# Fitting a minibinder to an acidic, aromatic site on CdiI

How does a small protein grip a surface where carboxylates lie beside aromatic rings? Acidic side chains give up their water reluctantly and need polar partners in return, while rings offer greasy faces to cover. This site on a CdiI immunity protein domain-containing protein poses both problems at once. Every structure and effect on binding described here is a model's estimate, presumably sensible but never measured.

Target sequence: MKNELKNKILQNRDDSIEDTFCYSLFEKGFFYSNLIELMLENVEKYIYLAKNDIDIKDFLIWICQCVDQCFISHHDIDDYYIIKNYSSEIESKWINDWKKKLQSLI

Starting minibinder, 71 residues: SREPVRELLELLSNVPEDKIEQFLDEVEELVESGNFTEEEVQKAVHRLARQIPELFPFAKEIKDLVMEAFG

Here is the predicted structure of the unmutated complex.
């Protein structure tokens, strides 16, 4: 149960696993709100069970950096990367809700 | 050739040699498959930078060098 939860969270770092939040955003350019919410729920459950897991703390730092970069790249006219379902509401919710929750768990 | 890109990656950070070689293999695959474009090279560079986020500020420079060295 606990190891399964950790493994499910860390699948996001494996770019060969195509049904993760990170794969959809990084490789396909789609920010799926339901996938980040599921991932956040799993992180919150896991941290309740294993408060000081360095692998998860490193993951949280990493995902905040990488998602921020996706928005930077999206707004950069000289960058080919775009978020195909971009909206200002998605970006605002990332900055003000999802990222804040992730950062609070570091 | 690979060497200018390897030298840049070694200079920019402590990129492990196995990650450098994996990246260069990916670039060579783009060349061999006929998919060697700025967009596809940039995707490969971003995949490397996601493994080593310190590289993100240099992503465009790495892409430009790859296009020059392999093009």
């Amino acid at each position: 149960m606990k190891n399964e939860l950790k493994n499910k969270i860390l699948q996001n770092r494996d770019d060969s696993i195509e049904d993760t939040f990170c794969y959809s955003l990084f490789e396909k350019g789609f920010f799926y709100s339901n996938l980040i919410e599921l991932m956040l729920e799993n992180v919150e459950k896991y941290i309740y069970l294993a408060k000081n897991d360095i692998d998860i703390k490193d993951f949280l730092i990493w995902i905040c950096q990488c998602v921020d970069q996706c928005f930077i790249s999206h707004h950069d006219i000289d960058d080919y990367y775009i978020i195909k379902n971009y909206s200002s509401e998605i970006e605002s919710k990332w900055i003000n809700d999802w990222k804040k929750k992730l950062q609070s768990l570091i | 050739s690979r060497e200018p890109v390897r030298e840049l990656l070694e200079l920019l950070s402590n990129v492990p040699e196995d990650k450098i070689e994996q990246f260069l293999d990916e670039v060579e695959e783009l060349v061999e498959s006929g998919n060697f474009t700025e967009e596809e090279v940039q995707k490969a560079v971003h995949r490397l930078a996601r493994q080593i986020p310190e590289l993100f500020p240099f992503a465009k420079e790495i892409k430009d060098l790859v296009m020059e060295a392999f093009g």

The target presents a loop carrying D76, D78, D79, Y80 and Y81, and a helical surface that includes F26, E27, W62, Q65, C66 and Q69. From the binder's helix 3, E38, E39 and Q42 meet the loop, while R47 and R50 meet the helices. Binder F56, in a loop, rests on target Q69, and binder K60, in helix 4, pairs with target D76.

Each trial mutates the working design, meaning the best one so far. From here on, residues belong to the binder unless marked as the target's.

## The acidic loop and positions outside the interface

Trial 1. What happens with Q to A at position 42, in helix 3, and K to R at position 63, in helix 4?

Prediction: The variant ranks better, and both mutations enter the working design. Q42 hydrogen-bonds to target D79 and lies against target D79 and Y80; alanine keeps only the contact with the ring. K63 has no steady partner, whereas R63 hydrogen-bonds to the backbone of target D78. Arginine's longer reach may explain the gain, but the two mutations are not tested apart.

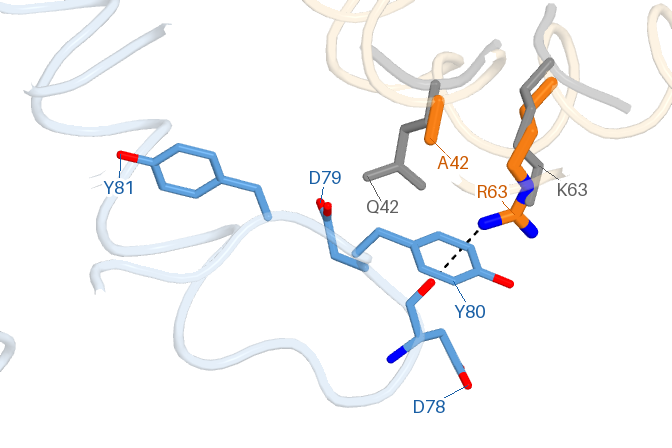
Q to A at position 42 and K to R at position 63, with old side chains gray, new ones orange, and target D78, D79, Y80 and Y81 blue. Here and below, any dashes link polar atoms that lie close in one sampled model; only those that persist from model to model count as bonds in the text.

Trial 2. How about L to S at position 11, in helix 1, with V to A at position 15, in a loop?

Prediction: The pair is predicted to be neutral and is not kept. Neither position has a lasting contact with the target before or after, which may be why smaller side chains matter so little.

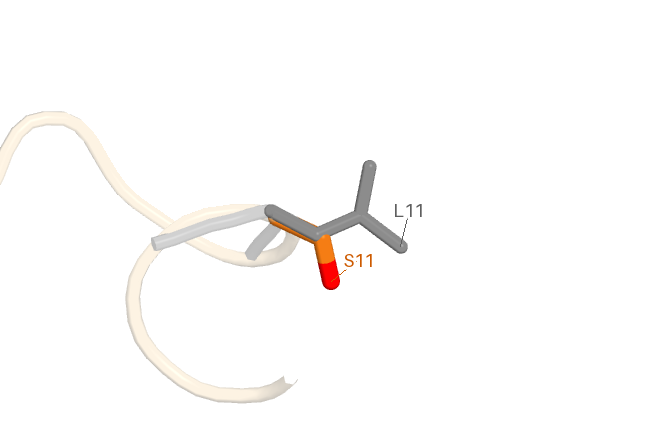
L to S at position 11, with no target residue near enough to draw.

## The helical surface and the rim of the loop

Trial 3. Suppose we combine R to K at position 50, K to Q at position 60 and R to V at position 63?

Prediction: This ranks far worse, so the working design stands. R50 lies across target F26 and C66, forms a salt bridge with target E27 and makes a backbone hydrogen bond to target W62. K60 and R63 hold the acidic loop. The variant cannot be placed reliably, so its contacts are unknown, but removing positive charge beside aspartates is plausibly costly.

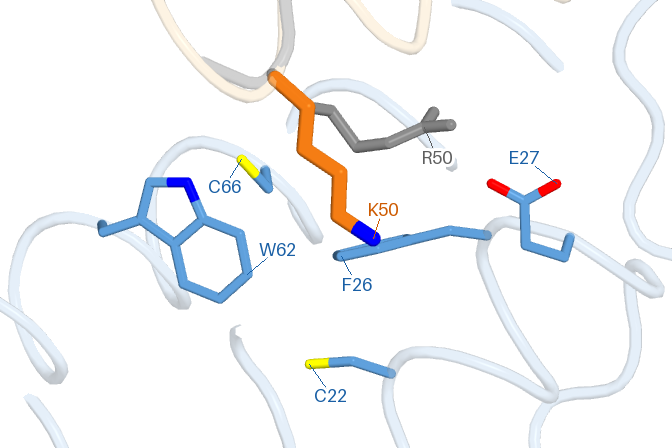
R to K at position 50, laid onto the earlier pose beside target F26, E27, W62 and C66.

Trial 4. What of R to I at position 50 with R to K at position 63?

Prediction: The variant comes out far behind and is dropped. No trustworthy complex emerges. Isoleucine cannot replace the salt bridge from R50 to target E27. Since lysine at 63 merely restores the starting residue, position 50 is the likelier cause.

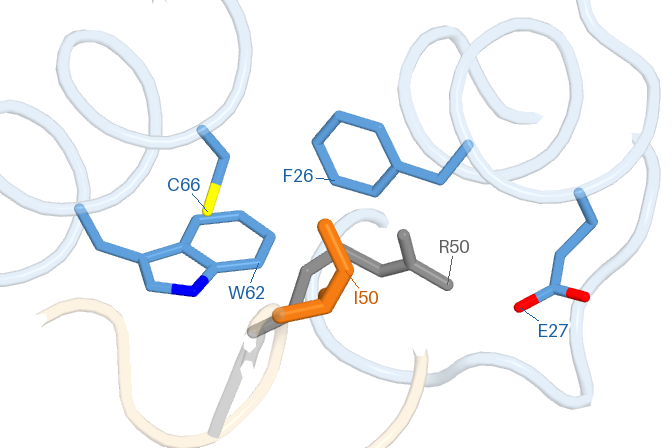
R to I at position 50, among target F26, E27, W62 and C66.

Trial 5. Where do E to D at position 38, K to E at position 43 and R to K at position 63 leave us?

Prediction: By the model, this variant is far less likely to bind, and it is discarded. Its placement is uncertain. In the working design, E38 hydrogen-bonds to target Y80, R63 reaches target D78, and K43, in helix 3, has no steady partner. Reversing a charge could still repel an acidic target at a distance, though that is only an inference.

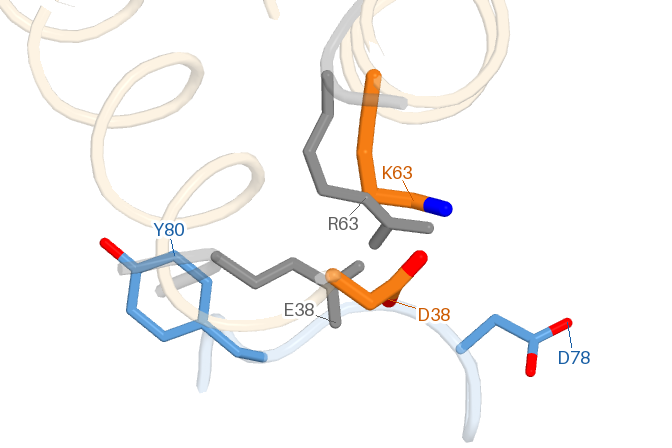
E to D at position 38 and R to K at position 63, with target D78 and Y80.

Trial 6. What follows from E to L at position 38, E to D at position 39 and A to M at position 42?

Prediction: The ranking is about level, and the working design stays. L38 loses the hydrogen bond to target Y80 but still leans on that residue, as does D39. M42 touches target D79 in place of target Y80. Elsewhere, H46 gains a hydrogen bond to target D79, F56 meets target C66, and R63 forms a salt bridge with target D78. The hydrogen bond from E38 thus seems dispensable, at least alongside these gains.

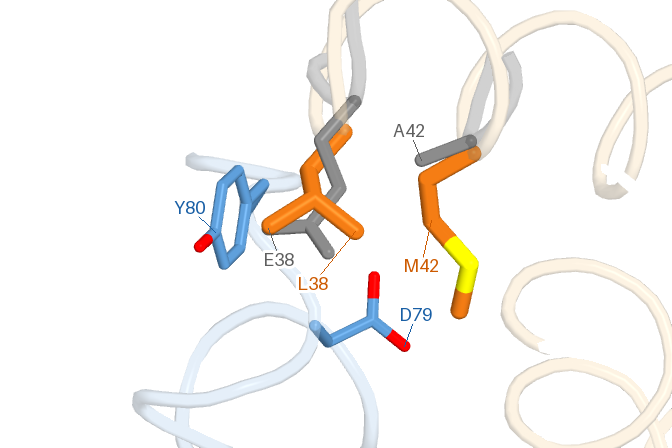
E to L at position 38 and A to M at position 42, beside target D79 and Y80.

Trial 7. And E to H at position 38, E to L at position 39 and K to I at position 60?

Prediction: Together they are predicted to be strongly deleterious, and none is kept. Both glutamates normally rest on target Y80, but the variant has no dependable pose to compare. Isoleucine cannot reproduce the salt bridge from K60 to target D76, which is one possible cause.

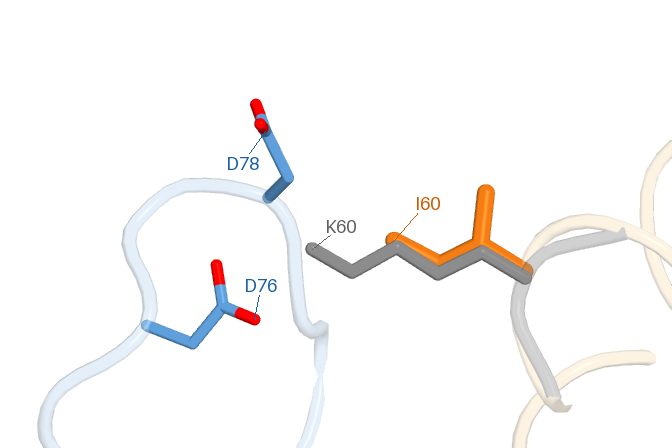
K to I at position 60, superimposed on the earlier pose near target D76 and D78.

Trial 8. How does the design respond to R to K at position 50, F to M at position 56 and K to D at position 60?

Prediction: It falls far behind, and the mutations are set aside. The model settles on no clear arrangement. In the old one, D60 would face target D76 and D78, turning attraction into repulsion. The contacts of R50 around target E27 and of F56 with target Q69 may suffer too.

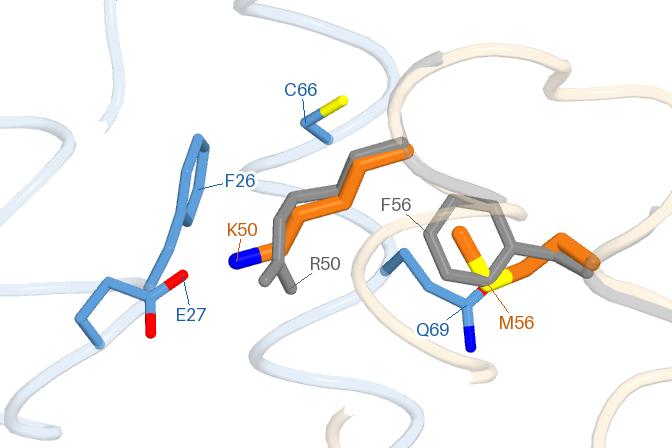
R to K at position 50 and F to M at position 56, laid onto the earlier pose with target F26, E27, C66 and Q69.

## Around the target's aspartates and Q65

Trial 9. What do you expect from H to K at position 46, in helix 3, with R to K at position 63?

Prediction: The variant ranks about the same and is not adopted. H46 only grazes target S73, D79 and Y81, whereas K46 forms a salt bridge with target D79. Meanwhile K63 lets go of target D78, and A42 loses target Y80. The gain and losses may cancel. Evidently lysine at 63 can be tolerated, which points toward the other mutations in trials 4 and 5.

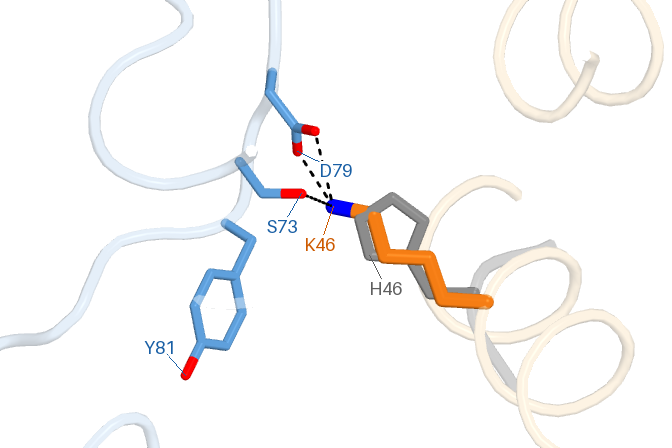
H to K at position 46, near target S73, D79 and Y81.

Trial 10. What if we make E to S at position 38, F to I at position 56 and K to Y at position 60?

Prediction: Binding becomes far less likely by the model, so nothing carries forward. The original side chains meet target Y80, Q69 and D76 respectively; their replacements cannot be located with confidence. Smaller residues at 38 and 56 may cover less surface, and tyrosine brings no positive charge to the aspartates.

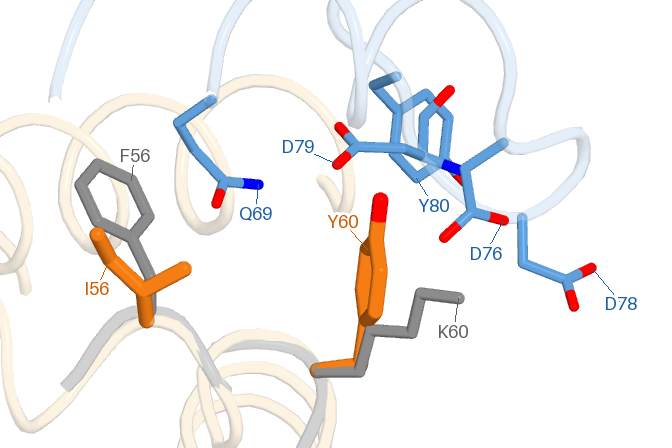
K to Y at position 60 and F to I at position 56, overlaid on the earlier pose with target Q69, D76, D78, D79 and Y80.

Trial 11. How do E to M at position 39, R to M at position 50 and P to S at position 53, in a loop, fare?

Prediction: They rank far worse and are rejected. No convincing binding mode appears. Methionine might imitate the aliphatic stem of R50 against target F26, but it cannot pair with target E27. E39 borders target Y80 and P53 only brushes target Q65, although losing proline could also loosen the binder's loop.

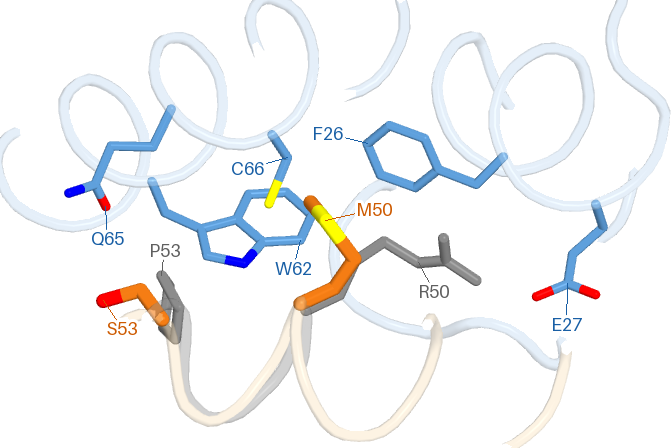
R to M at position 50 and P to S at position 53, laid onto the earlier pose with target F26, E27, W62, Q65 and C66.

Trial 12. What comes of E to F at position 38 with K to M at position 60?

Prediction: The pair lands far behind the working design, which is retained. Phenylalanine could in principle stack on target Y80, but the pose is too doubtful to tell. Methionine has roughly lysine's shape without its charge. As position 38 accepts leucine in trial 6, suspicion falls on the missing salt bridge to target D76.

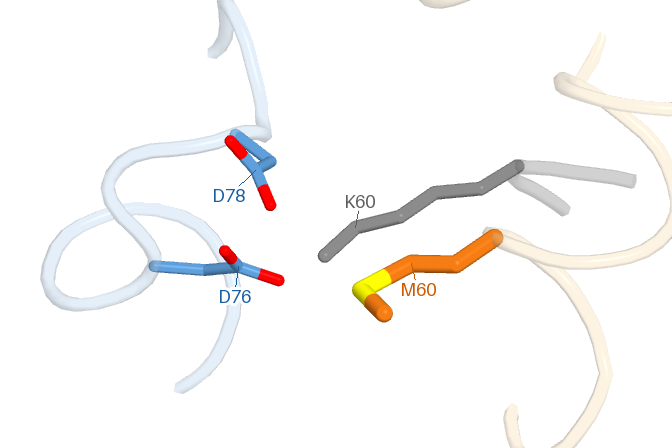
K to M at position 60, beside target D76 and D78.

## The target's E27 and its aromatic neighbours

Trial 13. What about E to K at position 39 with R to K at position 50?

Prediction: This is predicted to be highly deleterious and goes no further. Lysine keeps the charge at 50, yet the binder finds no reliable seat. Perhaps arginine's reach and flat guanidinium group are needed to meet target E27 while covering target F26 and C66. The charge reversal at 39, next to target Y80, may also contribute.

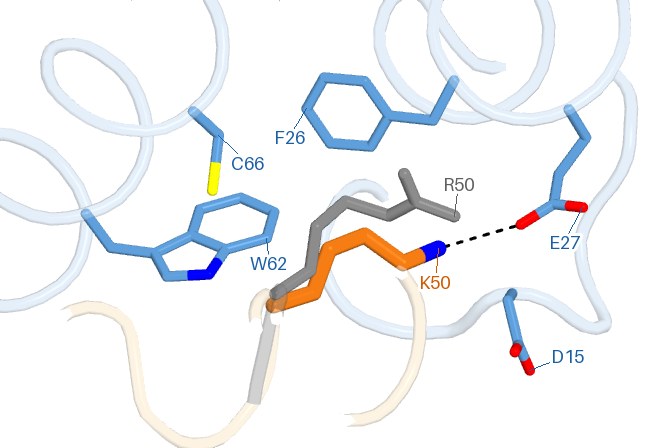
R to K at position 50, with target D15, F26, E27, W62 and C66.

Trial 14. How would you rank A to E at position 42, R to V at position 47 and P to D at position 53?

Prediction: Far worse is the model's answer, and the working design is unchanged. The modelled complex is too uncertain to read. Valine cannot keep the salt bridge from R47 to target E27, and new carboxylates replace side chains near target Y80 and Q65. Each mutation makes the binder more negative, which probably suits this site poorly.

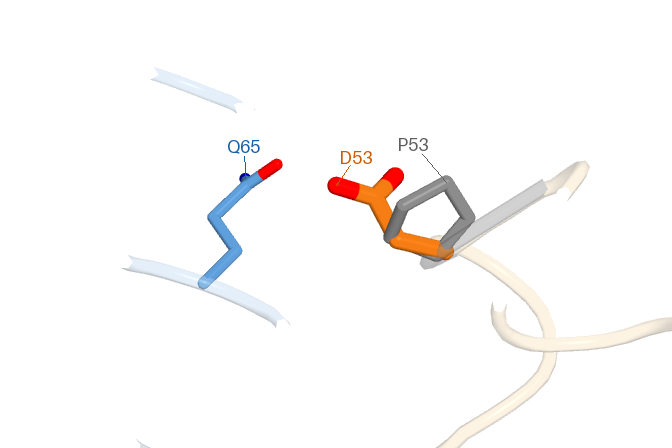
P to D at position 53, superimposed on the earlier pose beside target Q65.

Trial 15. What is the effect of E to W at position 38, R to F at position 50 and F to H at position 56?

Prediction: The variant trails by a wide margin in the prediction and is dropped. Rings might seem natural partners for target Y80 and F26, but no credible pose results. Position 50 again loses its charge opposite target E27, and the residue facing target Q69 becomes more polar. Their shares of the loss cannot be separated.

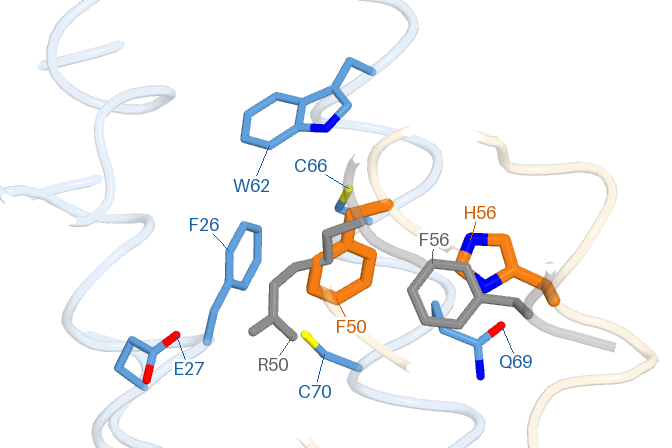
R to F at position 50 and F to H at position 56, among target F26, E27, W62, C66 and Q69.

## The surface from the target's Q69 to Y81

Trial 16. What happens with E to M at position 39 and F to H at position 56?

Prediction: The variant ranks worse and is not kept. M39 still lies against target Y80, and H56 against target Q69. H46 even gains a hydrogen bond to target D79, and R63 comes to rest on target Y80. These contacts do not explain the decline.

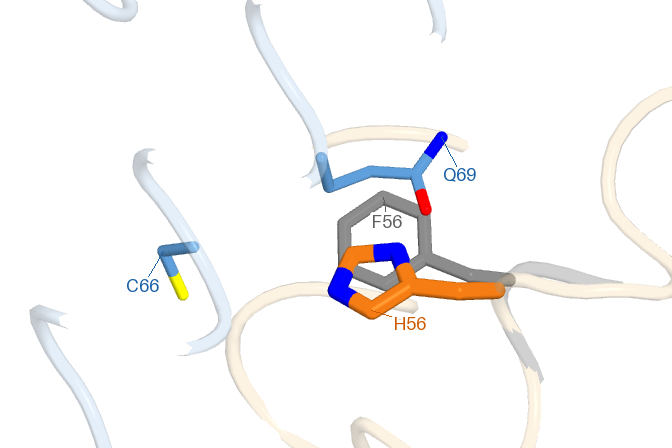
F to H at position 56, beside target C66 and Q69.

Trial 17. How about L to I at position 11, D to E at position 18 and A to L at position 59, in helices 1, 2 and 4?

Prediction: The variant comes out far ahead and becomes the working design. Positions 11 and 18 have no steady target contact before or after. Nor does A59, but L59 reaches target Q69. H46 also gains a hydrogen bond to target D79, while P53 and F56 settle against target Q65. Leucine plausibly fills a gap and seats its neighbours more closely, although the other mutations could act through the binder's fold.

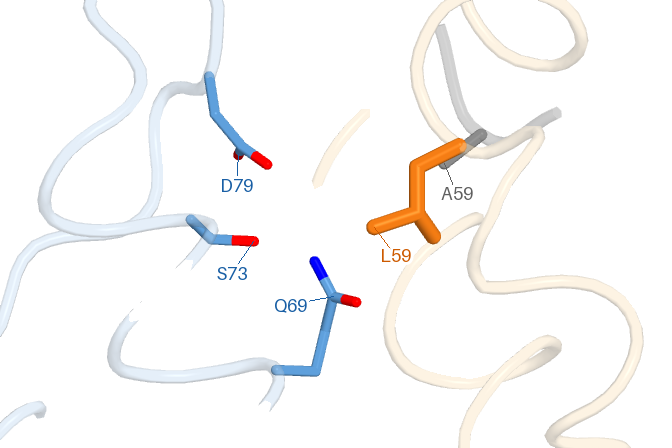
A to L at position 59, with target Q69, S73 and D79.

Trial 18. What follows from H to Y at position 46 and R to L at position 63?

Prediction: The model finds this variant far less likely to bind, and neither mutation stays. H46 now hydrogen-bonds to target D79 and nestles against target Y81, while R63 holds the backbone of target D78. Leucine's side chain cannot donate that hydrogen bond, and tyrosine may fit the loop poorly, but there is no secure pose to confirm either idea.

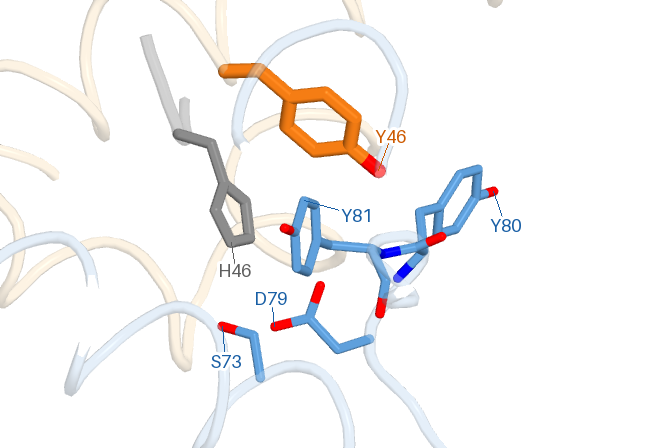
H to Y at position 46, near target S73, D79, Y80 and Y81.

Trial 19. And H to Y at position 46 with R to I at position 50?

Prediction: The pair ranks far worse and is discarded. Y46 keeps contact with target Y81 but loses the hydrogen bond to target D79. I50 sits against target F26, W62 and C66 and retains the backbone hydrogen bond, but the salt bridge to target E27 is gone. Elsewhere, P53 meets target W62 and K60 pairs with target D78, while F56 leaves target Q65 and L59 leaves target Q69. Both mutated positions keep their packing and lose a polar partner, suggesting that packing alone is not enough.

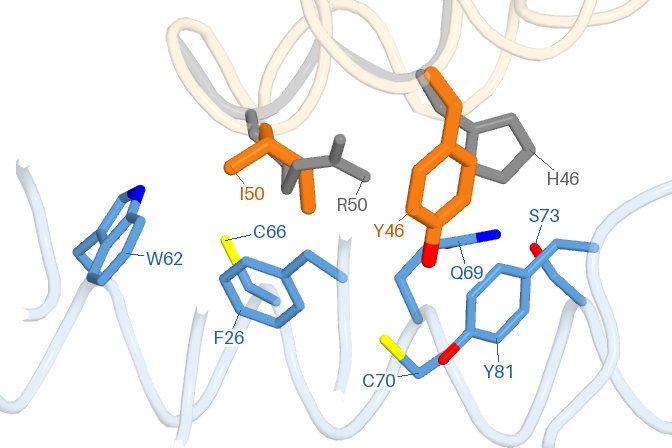
R to I at position 50 and H to Y at position 46, among target F26, W62, C66, Q69, S73 and Y81.

## The whole interface

The best design overall comes from trial 17 and ranks far better than the start, with a confidently predicted interface. It carries L to I at position 11, D to E at position 18, Q to A at position 42, A to L at position 59 and K to R at position 63.

Final sequence: SREPVRELLEILSNVPEEKIEQFLDEVEELVESGNFTEEEVAKAVHRLARQIPELFPFLKEIRDLVMEAFG

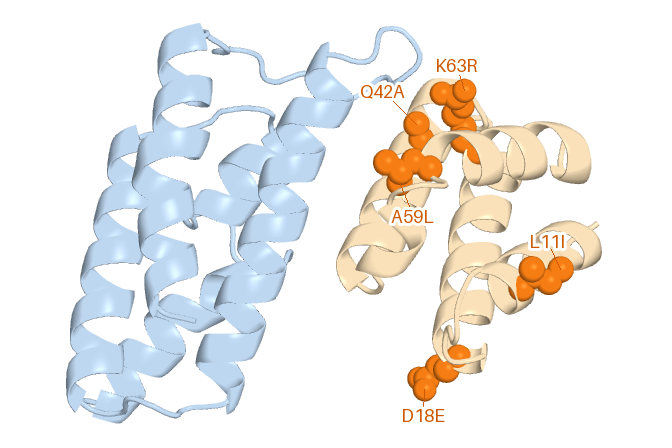
The final complex, with the target pale blue, the binder pale orange and side chains that differ from the start as orange spheres.

So what does this target want? The predictions favor positive side chains facing its carboxylates: R47 and R50 at target E27, and K60 at target D76. R50 also covers target F26 and C66. Every variant replacing R50 or K60 ranks far worse, even with lysine at 50, although each carries other mutations too.

Along the acidic loop, the predictions favor hydrogen-bond donors, with H46 at target D79 and R63 at the backbone of target D78; lysines at both positions are about neutral when tried together. Over target Q65, C66 and Q69, they favor nonpolar cover from P53, F56 and L59. Positions 38, 39 and 42 surround target Y80 and tolerate some variation.

The changes to avoid, by the model, are adding net negative charge, replacing H46 with tyrosine in the combinations tried, and trading a charged partner of the target's acids for a side chain that can only pack.